# Fitting a helical minibinder to a MerR family protein

A tryptophan, the only one in the target sequence, sat at one end of the binding site on this MerR HTH family regulatory protein from Bacteroidota. From there the site ran through a short loop and along a helix rich in nonpolar side chains. All structures and binding effects here were computed, and none was measured.

Target: MSERISREELVKIYNIEVTFFDELVDYGLLNIQIENNIHYLMYEDLPDLEKFANWHYDLEINLPGLEVIHNMLKKLDALNRRNRELMNKLSAINDQYEDI

Starting binder: MSHEEKAKEFLEKLFEKVAEVMRQTNDPEIARELIEDFEKALKYMAEGNPEYERVVEELGPEAIRELKKILEEIEQ

Predicted complex (target, then binder):
Amino acid sequence: MSERISREELVKIYNIEVTFFDELVDYGLLNIQIENNIHYLMYEDLPDLEKFANWHYDLEINLPGLEVIHNMLKKLDALNRRNRELMNKLSAINDQYEDI
Amino acid sequence: MSHEEKAKEFLEKLFEKVAEVMRQTNDPEIARELIEDFEKALKYMAEGNPEYERVVEELGPEAIRELKKILEEIEQ
């Protein structure tokens, strides 16, 4: 079972507003689990919370901006991964031909 | 580093990443989508923040012009 941390602990640790956390969830930028009426964030998703908090509080980017930038960066990362996968496949094909 | 300098650095890094991916992907439809996403990002960053509005007004048009040049190269 993956480790998790409550919203109430997270807002204290990162010194953020509960409303900001809830807005991230409403925009689909964070996924939570609810158990016994407690909102939990999975430990593996902490880097996203830290990133969004930094963008919002330090760079003063509003929630719609966070969503657009996050989605754009995800698309860019997916394209980078696909480009690397294609290059790896080309390398494997070339190695196959050199067995002659 | 000033708030305005942080905003400029963030925009420049975002531009460079978009431009790099556009060239590597070399697909005009994807390139158009990335330009639209970048324009939308600039719009939302400028809303409600005078420092970002100023940075976007200063740097945004040149950045968009450069991305469109890359698109033209891809379309050739």

The 76-residue binder laid its first two helices along the site. Its F10 touched target W55, L59, I61 and I69, while its L14, V21, I30 and L34 covered target M72, L73, L76 and L79. Binder K6, K17, E33 and D37 formed salt bridges. Each design below was compared with the baseline, the best binder up to that point. Substitutions always refer to the binder.

## 1. L14H/E33L

L14H/E33L was expected to reduce affinity sharply. L14, in helix 1, had rested against target M72 and L73, and E33, in helix 2, had paired with target K75. The variant could not be placed reliably, perhaps because it both made a nonpolar contact polar and removed a charge pair.

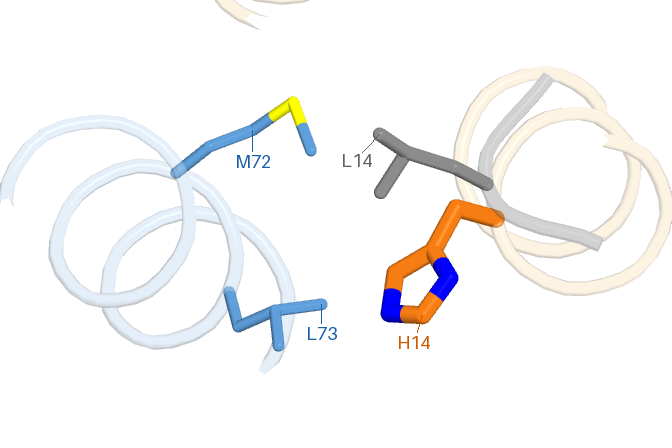
L14H beside target M72 and L73, with the old side chain gray, the new one orange and target residues blue. Here and below, any dashes link polar atoms that lie close in one sampled model; a bond that most other predictions lack is treated as absent in the text.

## 2. E33A/L34F

E33A/L34F was expected to hurt binding greatly. Alanine gave up the salt bridge to target K75. F34 kept leucine's contacts with target K75, L76 and L79 and added M72, but binder K17 lost its bridge to target D77. The larger ring may have shifted the helices.

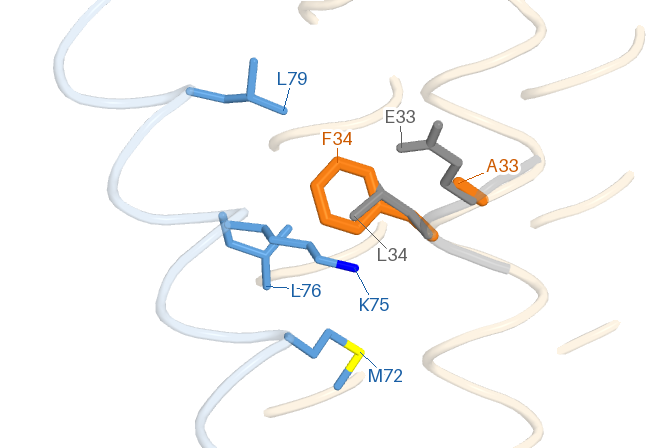
L34F and E33A with target M72, K75, L76 and L79.

## 3. F10W/K17M

A large loss of affinity was expected from F10W/K17M, and no dependable complex emerged. Tryptophan may have been too bulky for the pocket around F10, while methionine could not reproduce the charge pair between K17 and target D77.

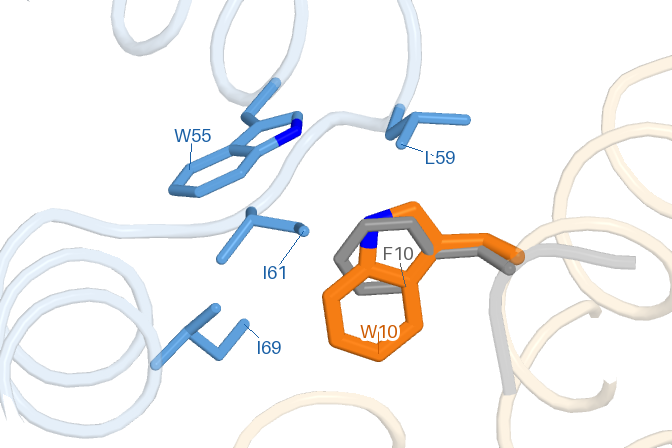
F10W among target W55, L59, I61 and I69.

## 4. Q24A/N49T

Q24A/N49T was expected to leave affinity about unchanged. Position 24, in helix 1, only grazed target N83 before and after. In a binder loop, T49 settled against target E60, which asparagine had merely brushed. Neither substitution was kept.

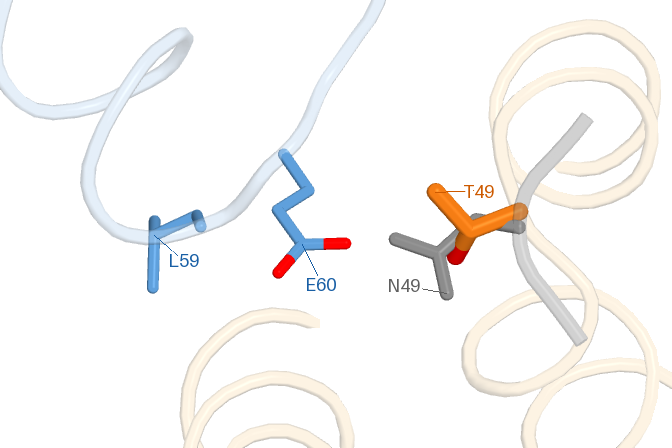
N49T near target L59 and E60.

## 5. H3Y/K6N

H3Y/K6N, at the start of helix 1, was expected to hurt. Y3 lay against target D58 and E60 but lacked histidine's hydrogen bond to the D58 backbone. The shorter, neutral N6 lost the salt bridge to D58 and hardly reached target L59. Either polar loss could have mattered.

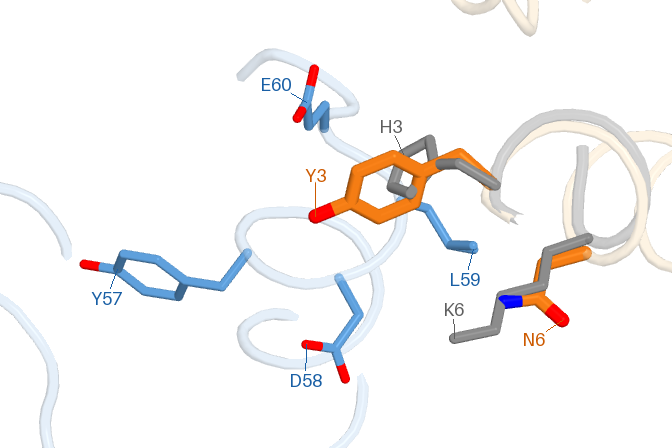
H3Y and K6N with target Y57, D58, L59 and E60.

## 6. I30W/K40W

I30W/K40W, both in helix 2, was expected to reduce affinity substantially. W30 touched target L79, as isoleucine had, while W40 largely lost lysine's contact with target V68. Binder L14 and L34 also lost contacts, suggesting that the bulky rings disturbed the fit.

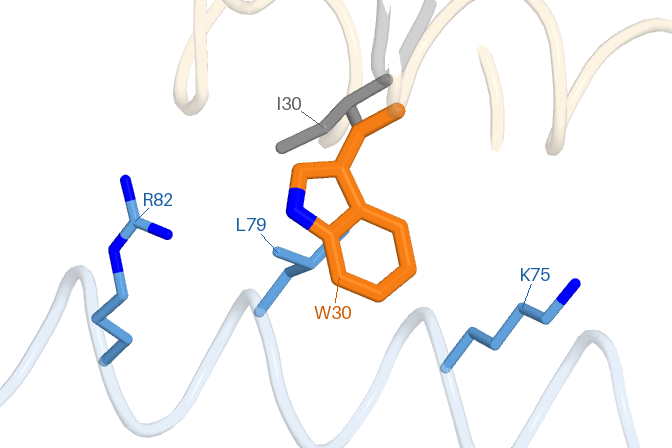
I30W near target K75, L79 and R82.

## 7. Q24A/Y44K

Q24A/Y44K was expected to enhance affinity and became the baseline. In helix 2, K44 retained tyrosine's contacts with target P64 and V68 but not G65, and A24 stayed peripheral. Lysine's flexible stem can cover nonpolar surface while leaving its charge in water. Q24A had appeared in the neutral design 4, which pointed toward Y44K without isolating it, and the contacts offered no clear explanation.

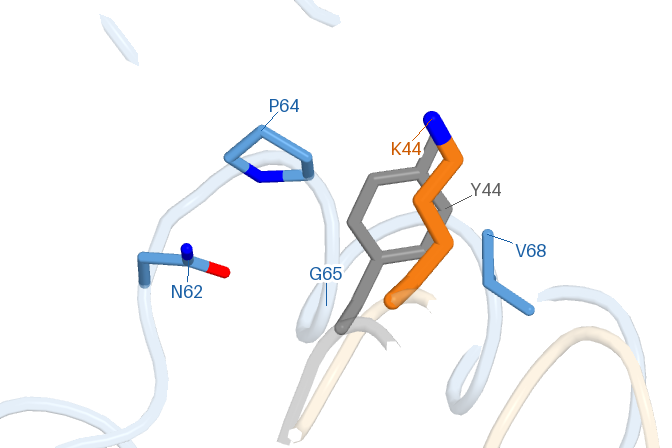
Y44K beside target N62, P64, G65 and V68.

## 8. F10D/D37E

F10D/D37E was expected to hurt severely, and the binder found no reliable position. Aspartate replaced the ring in the target's nonpolar pocket, where burying a charge would probably be costly. The other substitution lengthened D37, a helix 2 residue that had touched target M72 and paired with K75.

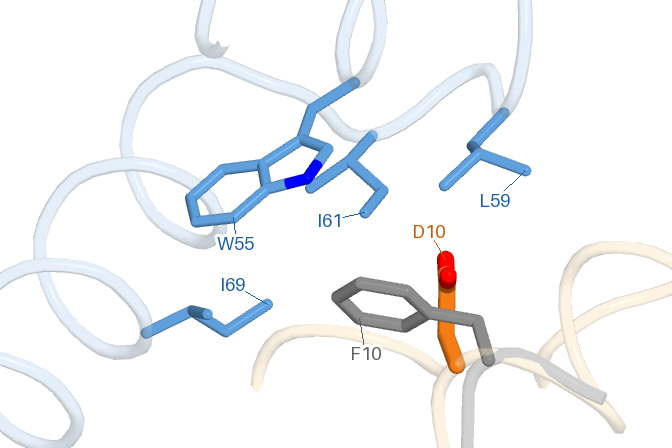
F10D, laid onto the earlier design's pose, with target W55, L59, I61 and I69.

## 9. V18F/A24R

Affinity was expected to fall with V18F/A24R. In helix 1, F18 added target L76 to valine's contact with M72, while R24 only skimmed target N80 and N83. Binder L14 lost target L73 and binder K17 gained it, so the ring may simply have rearranged existing packing.

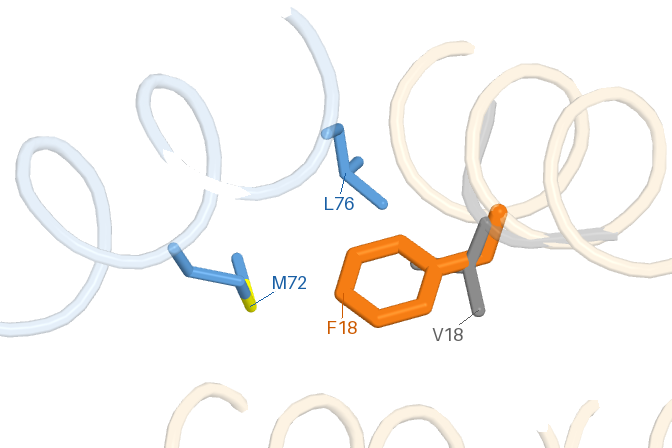
V18F against target M72 and L76.

## 10. A24F/L34F

A24F/L34F was expected to reduce affinity. F24 reached target N83 and M87, beyond alanine's range, and F34 again added target M72. Binder H3 lost the hydrogen bond it made to target E60 in the baseline, but the contacts otherwise did little to explain the decline.

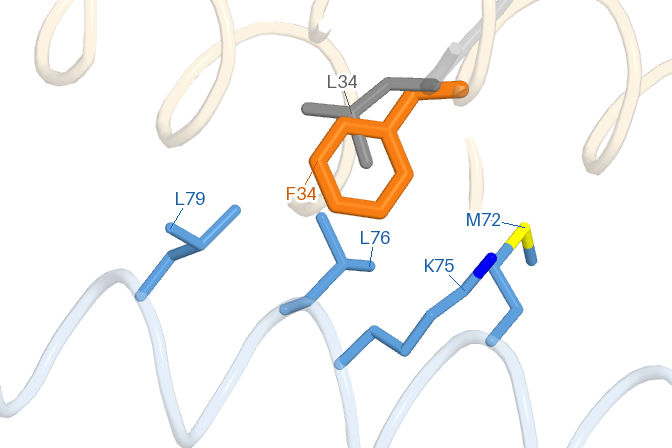
L34F with target M72, K75, L76 and L79.

## 11. F10Q/E33N

F10Q/E33N was expected to hurt considerably and gave no trustworthy complex. Glutamine offered a polar amide to the pocket that had held an aromatic ring, and asparagine removed the charge facing target K75. Both probably suited their surroundings poorly.

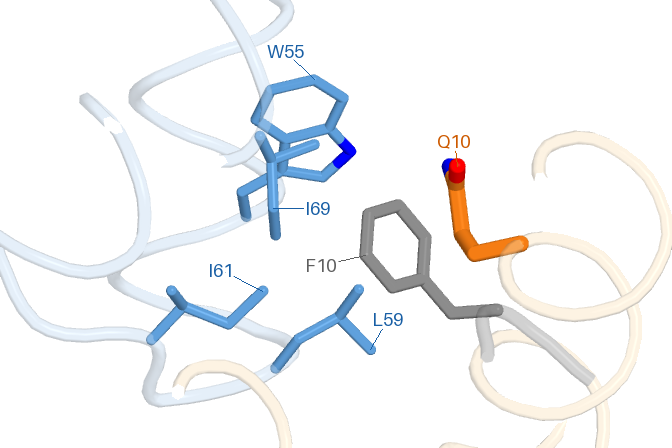
F10Q among target W55, L59, I61 and I69.

## 12. V21K/E33Y

A steep drop in affinity was expected for V21K/E33Y, whose placement was uncertain. V21, in helix 1, had fitted against target L76 and L79, a likely poor setting for a long, charged side chain. Tyrosine, meanwhile, could not supply the salt bridge to target K75.

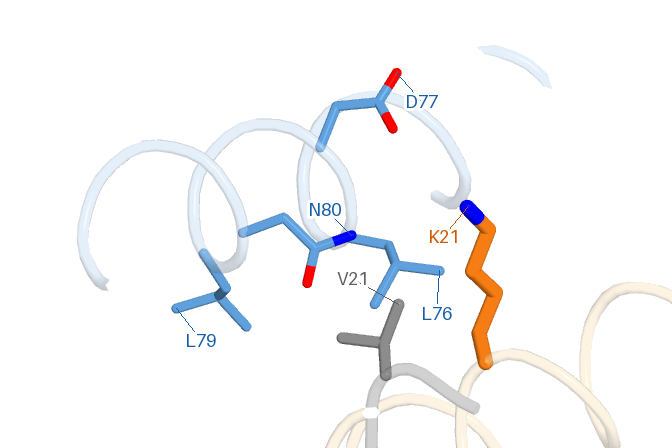
V21K near target L76, D77, L79 and N80.

## 13. K6Y/K17V

K6Y/K17V was expected to reduce affinity greatly, with no convincing bound arrangement. These lysines had paired with target D58 and D77, and their stems had touched target L59 and L76. Removing both charges plausibly left helix 1 poorly anchored.

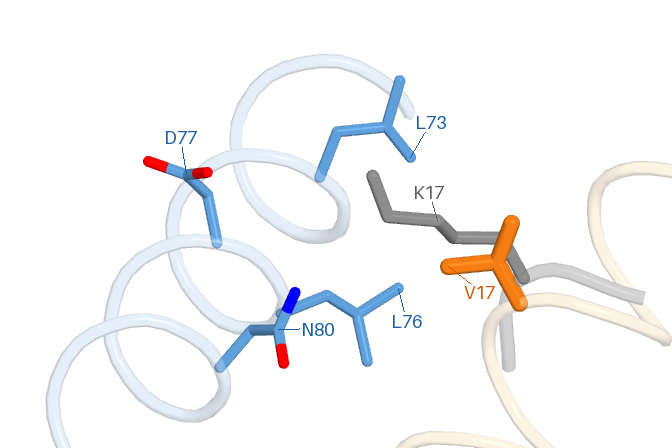
K17V near target L73, L76, D77 and N80.

## 14. T25Y/D37H

T25Y/D37H was expected to hurt markedly. In helix 1, Y25 traded threonine's hydrogen bond to target N83 for packing against L79, R82 and N83. H37 kept target M72 but lost the salt bridge to K75. The added surface apparently did not repay the missing polar interactions.

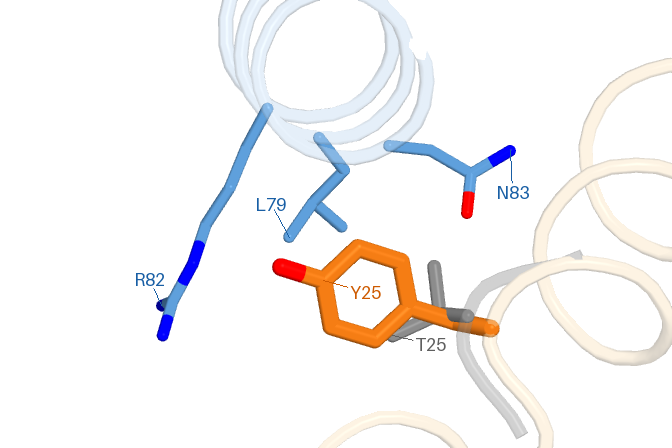
T25Y beside target L79, R82 and N83.

## 15. H3A/L14Y

H3A/L14Y was expected to lower affinity. Alanine could not hydrogen-bond to target E60, and binder K40 lost target V68. Y14 preserved leucine's contacts with target M72 and L73, so the lost interactions or the larger ring could each have been responsible.

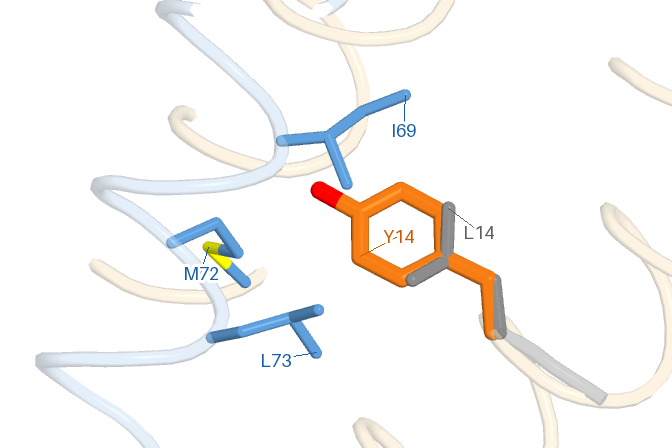
L14Y with target I69, M72 and L73.

## 16. F10L/D37E

F10L/D37E was expected to hurt by a wide margin. L10 still touched target W55 and L59 but no longer I61 or I69. E37 kept the bridge to target K75 while losing M72. Both substitutions were chemically conservative, suggesting that shape mattered as well as polarity.

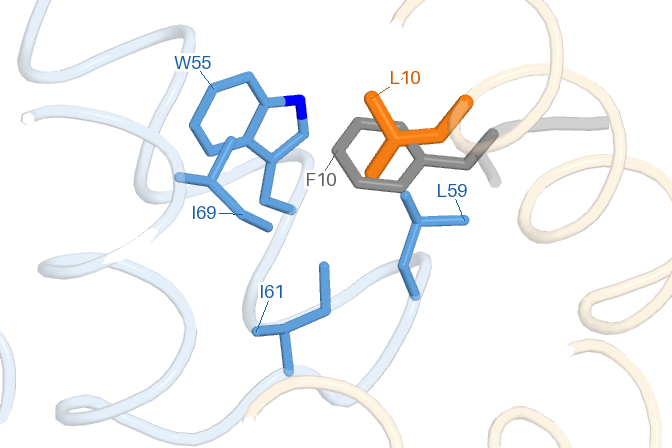
F10L among target W55, L59, I61 and I69.

## 17. V21T/Y52N

V21T/Y52N was expected to help and became the new baseline. Threonine, similar in shape to valine, kept the contacts with target L76 and L79 and added a hydrogen bond to N80. In helix 3, N52 maintained tyrosine's hydrogen bond to the target L59 backbone but let go of I61. The new bond was a plausible source of the gain, although the substitutions were not tested separately.

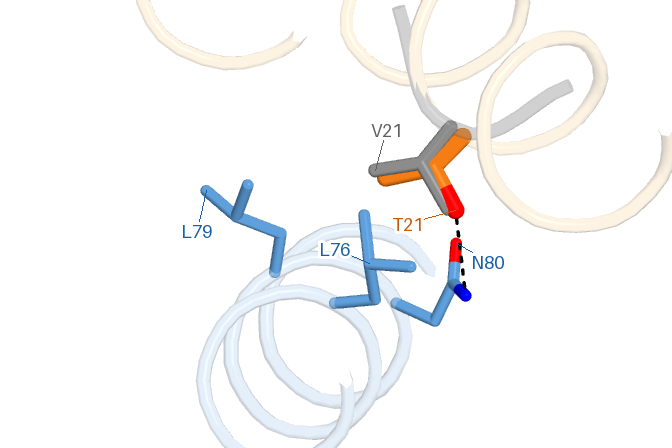
V21T beside target L76, L79 and N80.

## 18. K6R/K69E

No appreciable change in affinity was expected from K6R/K69E, and the pair was not kept. In this baseline K6 only brushed target D58 and L59, and arginine did the same. Binder position 69, in helix 3, made no lasting target contact with either charge.

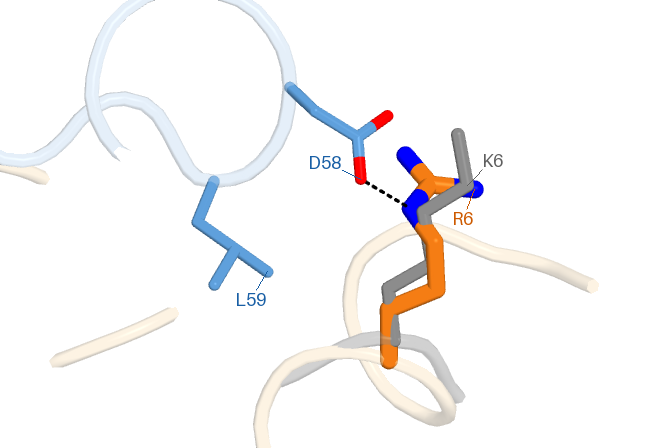
K6R near target D58 and L59.

## 19. I30T/N49V

I30T/N49V was expected neither to help nor to hurt noticeably, so the baseline stood. T30 preserved the contact with target L79. V49 stayed against target E60 but lacked the hydrogen bond N49 made in the baseline. Small gains and losses elsewhere may have balanced out.

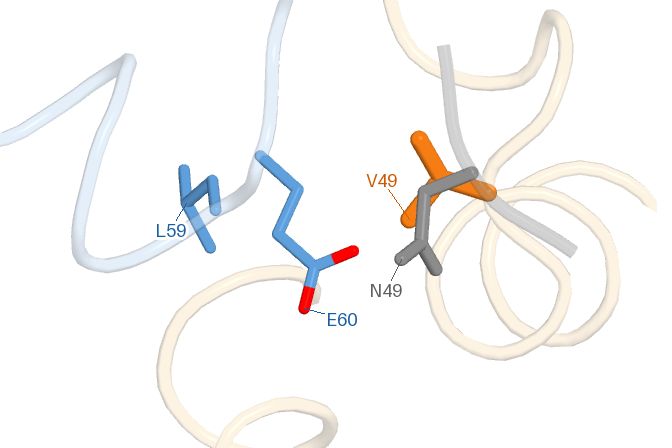
N49V near target L59 and E60.

## What the predictions favored

The best binder was design 17, carrying V21T/Q24A/Y44K/Y52N. Its modelled interface was confident, and it was expected to bind far better than the starting binder.

Final binder: MSHEEKAKEFLEKLFEKVAETMRATNDPEIARELIEDFEKALKKMAEGNPENERVVEELGPEAIRELKKILEEIEQ

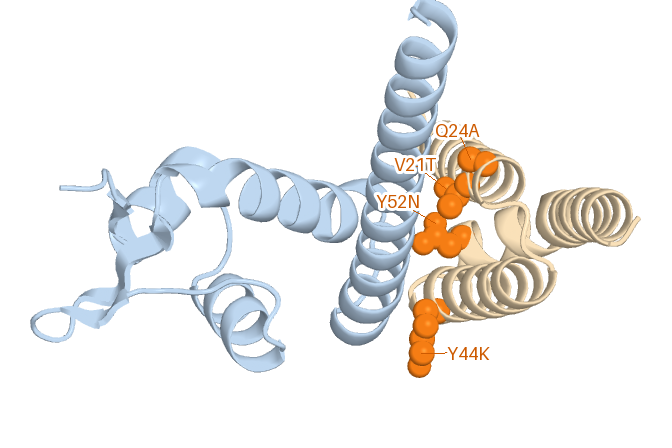
The final complex, with the target pale blue, the binder pale orange and side chains that differ from the start as orange spheres.

Because substitutions came in pairs, preferences at single positions remained inferences. The predictions favored a closely fitted nonpolar core: binder F10 in the pocket of target W55, L59, I61 and I69, with binder L14 and L34 along the target helix. Every design that replaced one of these three was expected to lose affinity.

Around that core, they favored matched charges, with binder K17 facing target D77 and binder E33 and D37 facing target K75. Small polar side chains suited the edges, where binder T21 and T25 hydrogen-bonded to target N80 and N83, and binder H3 and N52 to the backbone of target D58 and L59. Lysine suited binder position 44, beside target V68, while positions 30 and 49 tolerated modest changes.

The changes to avoid were polar or charged groups in the phenylalanine pocket, loss of the salt bridges to target K75 and D77, and new aromatic bulk, which often added contacts but never accompanied a predicted gain in affinity.